# Meeting a Greasy, Aromatic Helix: A Nanobody on a DNA Alkylation Repair Protein

How does a binder hold a surface that is mostly grease and rings, with a few charges at the edges? That is the problem posed here by a DNA alkylation repair protein from the Terrabacteria group, perhaps one domain of a longer chain. The site centers on the target's first helix, with Pro2, Tyr3, Ile4, Val5, Gly7 and Tyr8. Around it lie Trp27 and Tyr38, and the charged Asp19, Glu28 and Lys41. Greasy surface wants close-fitting, greasy partners, while buried charge wants an answer.

Target sequence: MPYIVGGYLFDKPRDVLYDLARSQNLWERRTAIVSTAYFIKQGDVADTFTIAEMLLNDDHDLIHKALGGWLREAGKKDQQELLRFLDLHAATMPRTALRYAIEHLDKAQRDHYRGMKQAM

The binder is a nanobody, a single antibody domain that reaches its target largely through three loops, CDR1 to CDR3. Residues are numbered straight along the chain.

Starting binder sequence: EVQLVESGGGLVQPGGSLRLSCAASGGTIGSFEVGWFRQAPGKEREFVAAIDVSEGYTAYADSVKGRFTISADNSKNTAYLQMNSLKPEDTAVYYCAKGDLDFNIDWGQGTLVTVSS

In the starting model, the binder's Phe103, Leu101 and Ile105 in CDR3 cover the first helix, with Phe103 reaching Ala37 and Tyr38 too. Tyr57 in CDR2 lies against the target's Trp27. The Glu33 side chain hydrogen-bonds to the target's backbone at Tyr3 and Ile4, and Lys65 forms a salt bridge with Glu28.

The structures are computed, and the effect of every swap was determined computationally, by scoring the modelled interface, not by experiment. Each round swaps residues in the best design so far, the parent.

## Round 1: D52N and G99Y

What if CDR2 trades a charge for a neutral amide while CDR3 gains a ring? Together, D52N and G99Y are expected to hurt badly, so the parent stays. In the parent, Asp52 lightly touches the target's Met1, and Gly99 sits near Tyr3 and Ile4. The new model settles on no reliable placement. Tyrosine's bulk may not fit where glycine has no side chain, but the pair can't be separated.

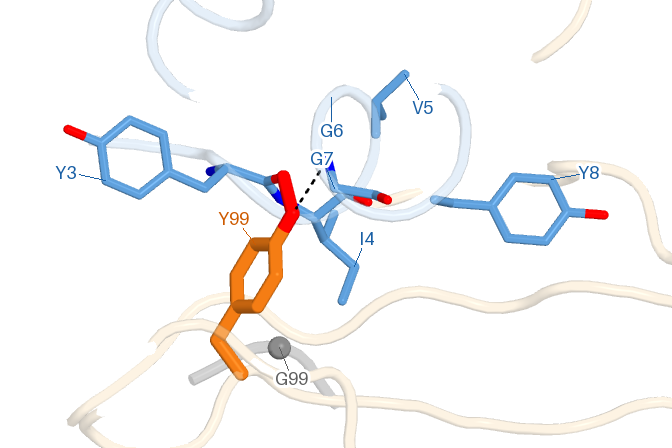
G99Y, with the old side chain gray, the new one orange and the target's Tyr3, Ile4, Val5, Gly6, Gly7 and Tyr8 blue. Each close-up shows one of several predicted models, with close polar atoms joined by dashes; the text counts only contacts that most of the models share.

## Round 2: F103P

Can CDR3 manage with a small, rigid residue in place of its phenylalanine? F103P is expected to hurt a great deal, and the parent is kept. Phe103 lies against the target's Tyr3, Gly7, Ala37 and Tyr38; with proline, no trustworthy pose emerges. The likely reason is the loss of a large aromatic ring among aromatic neighbors.

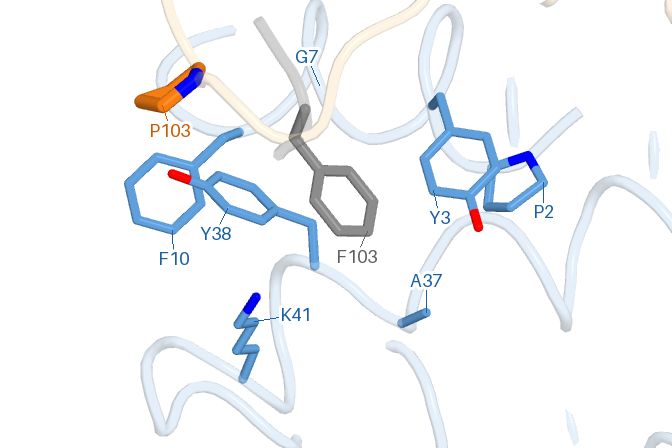
F103P laid onto the earlier design's pose, with the target's Pro2, Tyr3, Gly7, Phe10, Ala37, Tyr38 and Lys41.

## Round 3: A59K

The target's Glu28 is close to Ala59 in CDR2, so what does a positive charge do there? A59K is expected to hurt severely, and the parent stands. Alanine only grazes Leu20, Glu28 and Thr31, and the lysine version has no dependable pose. Perhaps the long side chain needs more room than the site offers, whatever its charge might gain.

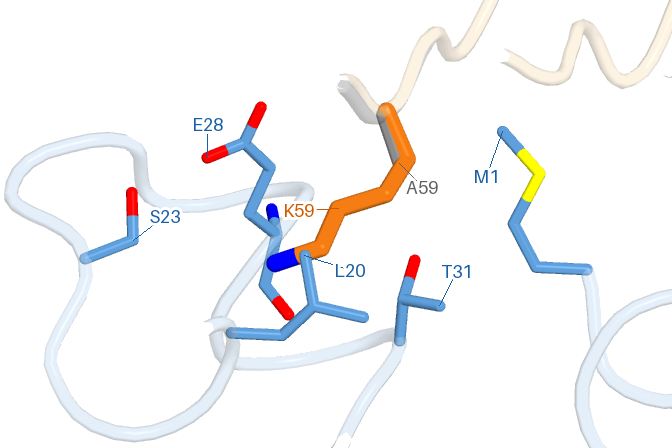
A59K laid onto the earlier design's pose, with the target's Met1, Leu20, Ser23, Glu28 and Thr31.

## Round 4: G99Y and D100S

Does a tyrosine at 99 fare differently beside a small, polar neighbor? G99Y with D100S is expected to hurt badly, leaving the parent in place. Gly99 and Asp100 both make only slight contact with the target's Tyr3, Gly99 also with Ile4, and the swapped loop finds no settled position. Bulk at 99 is again a plausible cause, though D100S could share the blame.

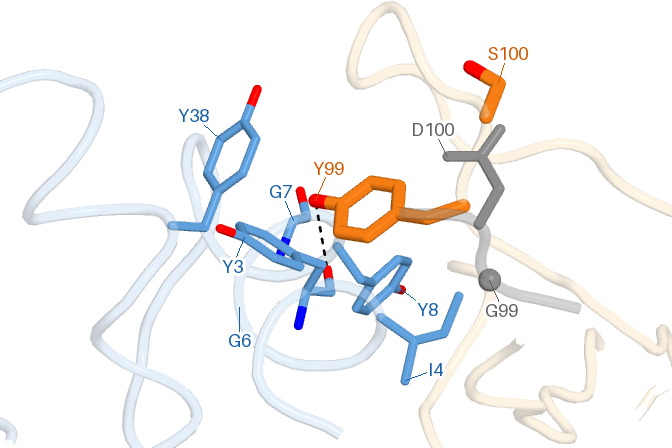
G99Y and D100S, with the target's Tyr3, Ile4, Gly6, Gly7, Tyr8 and Tyr38.

## Round 5: L101I and I105E

What happens when one greasy CDR3 residue changes shape and another becomes charged? L101I and I105E are jointly expected to hurt very much, so the parent carries on. Leu101 covers the target's Tyr3, while Ile105 covers Gly7 and Tyr8. No reliable pose remains. A negative charge against this largely greasy patch is a likely cost, but L101I is not tested apart from it.

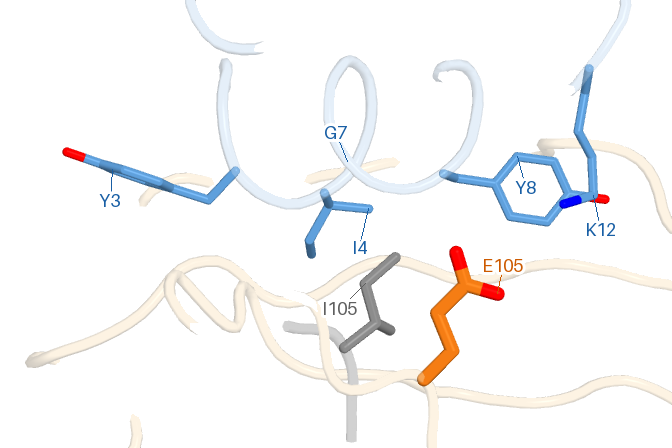
I105E laid onto the earlier design's pose, with the target's Tyr3, Ile4, Gly7, Tyr8 and Lys12.

## Round 6: I105M

If position 105 stays greasy, does the shape of the side chain matter? I105M is expected to hurt, though less severely than the heaviest losses, and the parent remains. Isoleucine's contacts with the target's Gly7 and Tyr8 can't be traced in the new model, whose placement is uncertain. Methionine is longer and more flexible, so it may fill the same space less well.

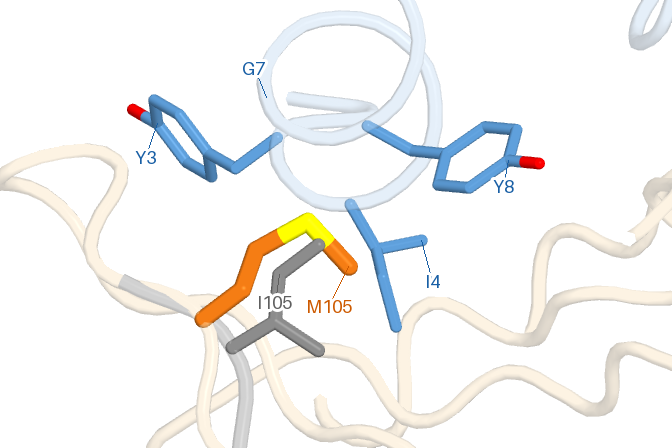
I105M, with the target's Tyr3, Ile4, Gly7 and Tyr8.

## Round 7: A59L and F103W

Is more greasy surface simply better? A59L and F103W together are expected to hurt, and the parent holds its place. Yet contacts grow: Leu59 now rests on the target's Met1, Leu20 and Glu28, and Trp103 keeps Phe103's neighbors and adds Lys41. What disappears is the hydrogen bond from Tyr60's backbone to Glu28. Extra bulk may push the binder slightly out of place, though neither swap can be singled out.

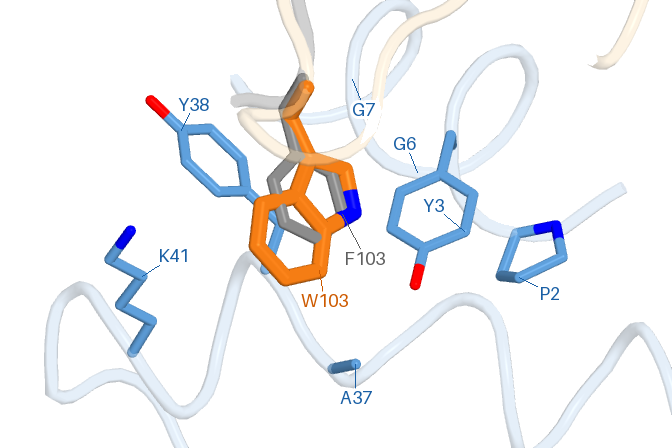
F103W, with the target's Pro2, Tyr3, Gly6, Gly7, Ala37, Tyr38 and Lys41.

## Round 8: D52R and D100R

What if two acidic residues, one in CDR2 and one in CDR3, both become basic? D52R with D100R is expected to help, and this design becomes the parent. Both arginines still only brush the target, at Met1 and Tyr3 respectively. Nearby, Ala50 gains contact with Met1 while Glu33 loses Pro2. These small shifts don't explain the gain; the reversal of charge may matter, but the credit is shared.

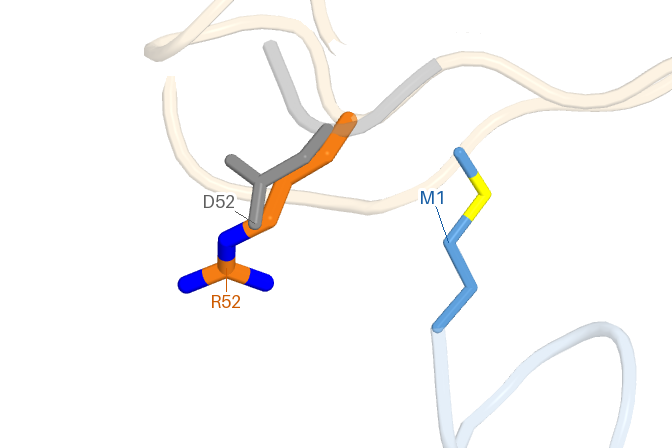
D52R, with the target's Met1.

## Round 9: T58F and F103L

Can CDR2 take on a ring while CDR3 gives one up? T58F and F103L are expected to hurt badly as a pair, so the parent with its two arginines stays. There, Thr58 lightly touches the target's Met1, Trp27 and Glu28, and Phe103 covers Pro2, Tyr3, Gly7 and Tyr38. The new pose is unreliable. Leucine is greasy but not aromatic, which may count against it here; T58F may contribute too.

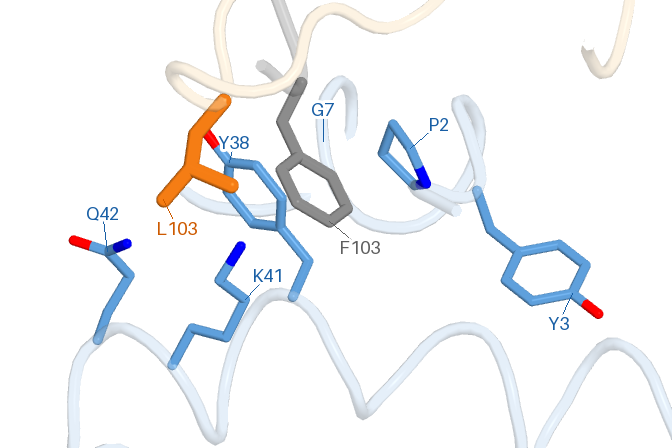
F103L, with the target's Pro2, Tyr3, Gly7, Tyr38, Lys41 and Gln42.

## Round 10: F103Y

What does a single hydroxyl do on the ring at 103? F103Y is expected to help, and it joins the two arginines in the new parent. Tyr103 keeps all of Phe103's contacts, with the target's Pro2, Tyr3, Gly7 and Tyr38, and adds Lys41. A ring with a polar tip plausibly suits a spot where greasy surface meets a charged residue.

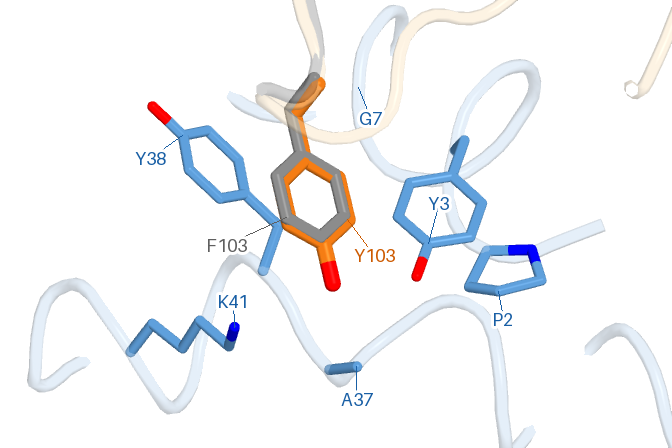
F103Y, with the target's Pro2, Tyr3, Gly7, Ala37, Tyr38 and Lys41.

## Round 11: V34F and Y57Q

Does the target's Trp27 need an aromatic partner? V34F and Y57Q together are expected to make almost no difference, and the parent is retained. Gln57 still lies against Trp27, and Phe34 still just touches Ile4. Elsewhere, Phe47 gains Val16 and Ala97 loses Ile4. The kept contact with Trp27 may explain the even result, although one swap could be masking the other.

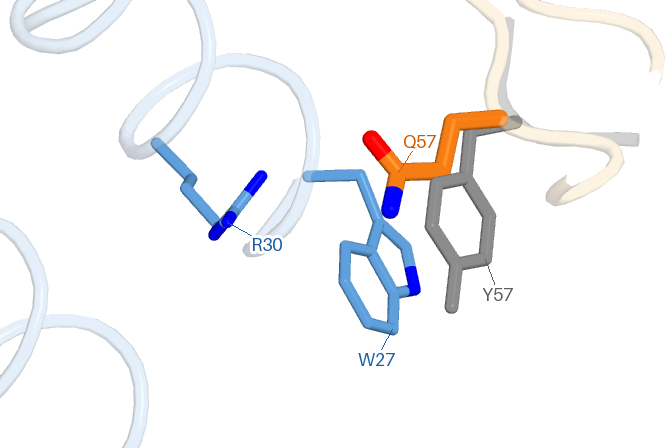
Y57Q, with the target's Trp27 and Arg30.

## Round 12: G99E

With nothing else altered, can glycine 99 become a charged residue? G99E is expected to hurt very badly, so the parent is unchanged. Gly99 makes light contact with the target's Tyr3 and Ile4, and the glutamate model reaches no firm pose. Here the swap stands alone, and a lack of room for any sizeable side chain would fit both this result and the tyrosine rounds.

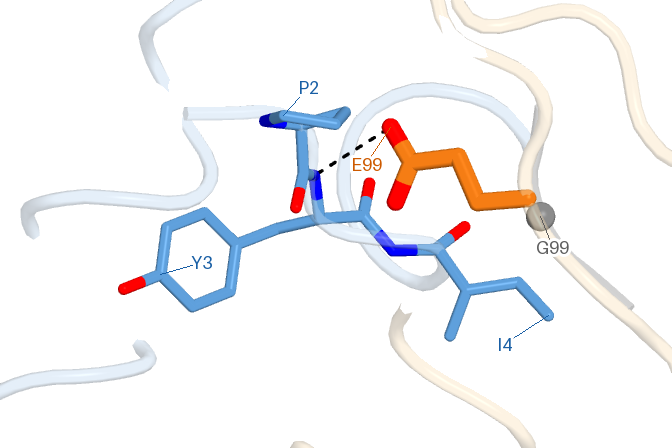
G99E, with the target's Pro2, Tyr3 and Ile4.

## Round 13: I51V and L101F

What if CDR2 loses a little bulk and CDR3 gains a ring facing Tyr3? I51V with L101F is expected to hurt, and the parent stays. Phe101 still covers the target's Tyr3, and Val51 still skims Met1. The contacts therefore don't account for the loss, nor do they say which swap causes it.

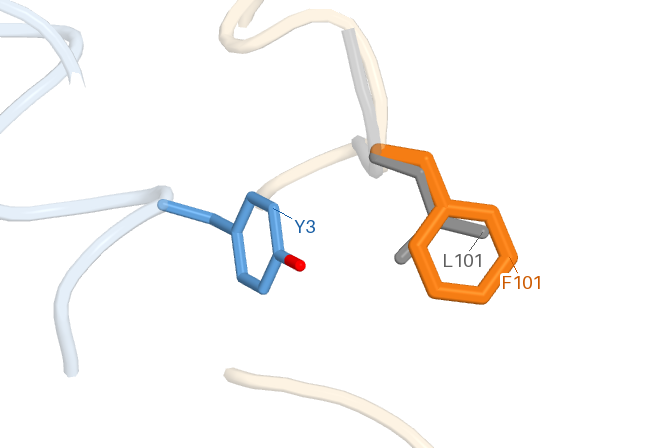
L101F, with the target's Tyr3.

## Round 14: L101P and Y103V

How much of CDR3's character can change at once? L101P and Y103V are expected to hurt severely, leaving the parent as it is. Leu101 covers the target's Tyr3, and Tyr103 spans Pro2, Tyr3, Gly7, Tyr38 and Lys41. No credible pose replaces them. Losing the large ring at 103 is a likely part of the cost, but proline at 101 may matter as well.

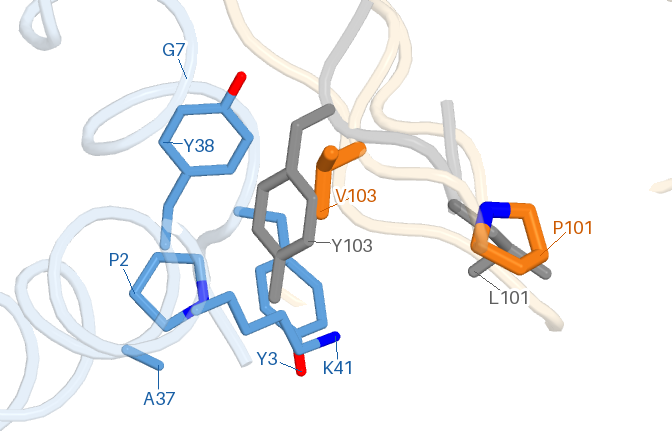
L101P and Y103V, with the target's Pro2, Tyr3, Gly7, Ala37, Tyr38 and Lys41.

## Round 15: G35I and Y57L

Could two greasy residues serve better than a glycine and a tyrosine? G35I with Y57L is expected to hurt seriously, and the parent remains. Gly35 in CDR1 lightly touches the target's Ile4, while Tyr57 covers Trp27. The new placement can't be trusted. Bulk at 35 may be the trouble, but the pair doesn't settle it.

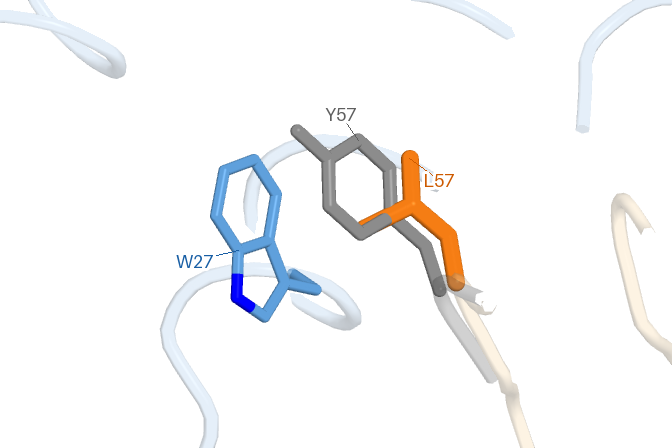
Y57L laid onto the earlier design's pose, with the target's Trp27.

## Round 16: V34I and Y57I

And if 34 and 57 both become isoleucine? V34I and Y57I are together expected to help, so both are carried forward in a new parent. Ile57 keeps the contact with the target's Trp27, while Ile34 has no steady contact. Phe47 gains Val16 and Ala97 loses Ile4, just as in the even-handed V34F and Y57Q round, so those shifts can't explain the gain. A compact, greasy partner for Trp27 may.

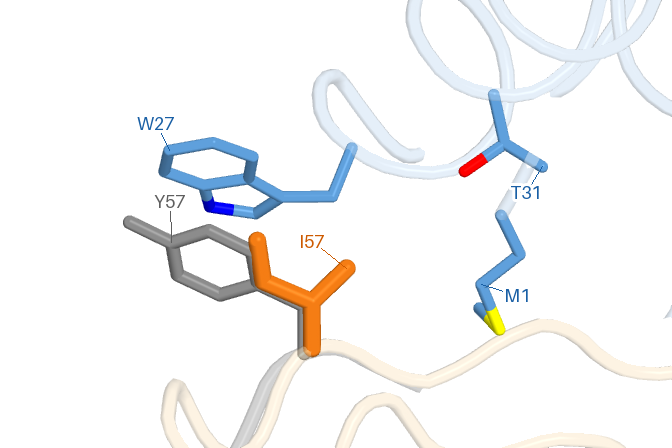
Y57I, with the target's Met1, Trp27 and Thr31.

## Round 17: G35N and R52G

What follows if CDR1's glycine gains a polar side chain and CDR2's arginine loses its own? G35N and R52G are expected to hurt badly, and the parent stands. Gly35 lightly touches the target's Ile4, and Arg52 lightly touches Met1 and Pro2; the swapped design has no dependable pose. Added bulk at 35 could be responsible, as could the lost arginine.

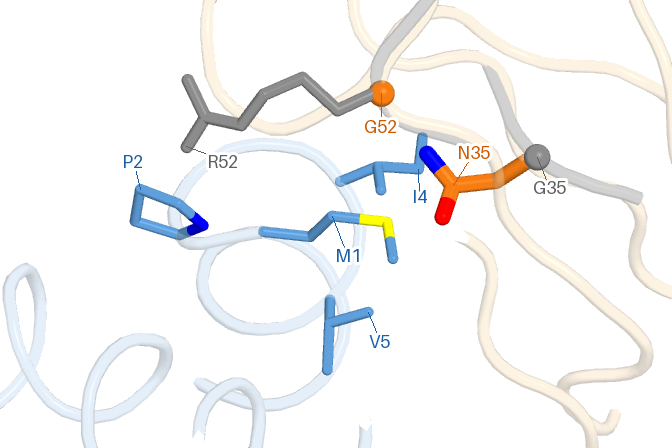
G35N and R52G laid onto the earlier design's pose, with the target's Met1, Pro2, Ile4 and Val5.

## The design that remains

The best design is the parent from the V34I and Y57I round, which also carries D52R, D100R and F103Y. It is expected to be far better than the start, and its modelled interface is a confident one.

Final binder sequence: EVQLVESGGGLVQPGGSLRLSCAASGGTIGSFEIGWFRQAPGKEREFVAAIRVSEGITAYADSVKGRFTISADNSKNTAYLQMNSLKPEDTAVYYCAKGRLDYNIDWGQGTLVTVSS

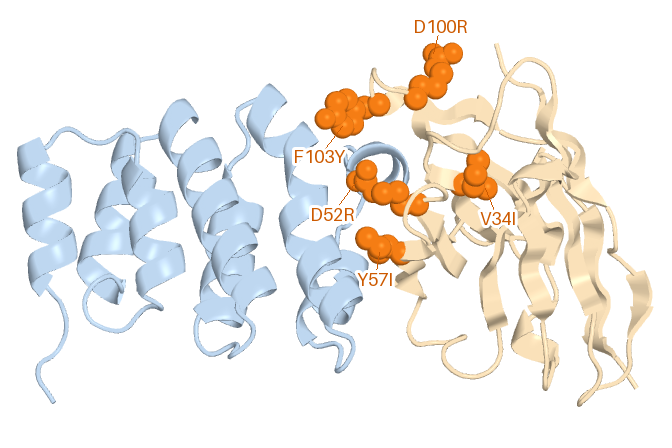
The whole final complex, with the target pale blue, the binder pale orange and the side chains that differ from the start as orange spheres.

## What does this target want from a binder?

The predictions favor a CDR3 that covers the first helix with greasy and aromatic side chains. Position 103 asks for a large ring, best as tyrosine; proline alone fares badly there, and leucine and valine do so in pairs. Tryptophan also loses, but only alongside A59L. Position 105 favors isoleucine, since even methionine alone is expected to hurt. Leucine at 101 is the safest choice, though every alternative was tried with a second swap.

Some positions want very little. Glycine at 99 is well supported, because glutamate alone is expected to hurt badly. Alanine at 59 looks best kept small, and glycine at 35 probably does too, on paired evidence only.

Against Trp27, isoleucine at 57 is favored, sharing its credit with V34I. Arginines at 52 and 100 are favored as a pair, for reasons the contacts leave open. Glu33's hydrogen bonds to the target's backbone and Lys65's salt bridge with Glu28 persist in the final model and seem worth keeping, though neither was tested. Asp62 still sits near the target's Asp19, a like-charge pairing that also remains untested.

Above all, the predictions favor avoiding bulk where the fit is close and negative charge against the greasy helix, and they warn against assuming that more contact means a better predicted binder.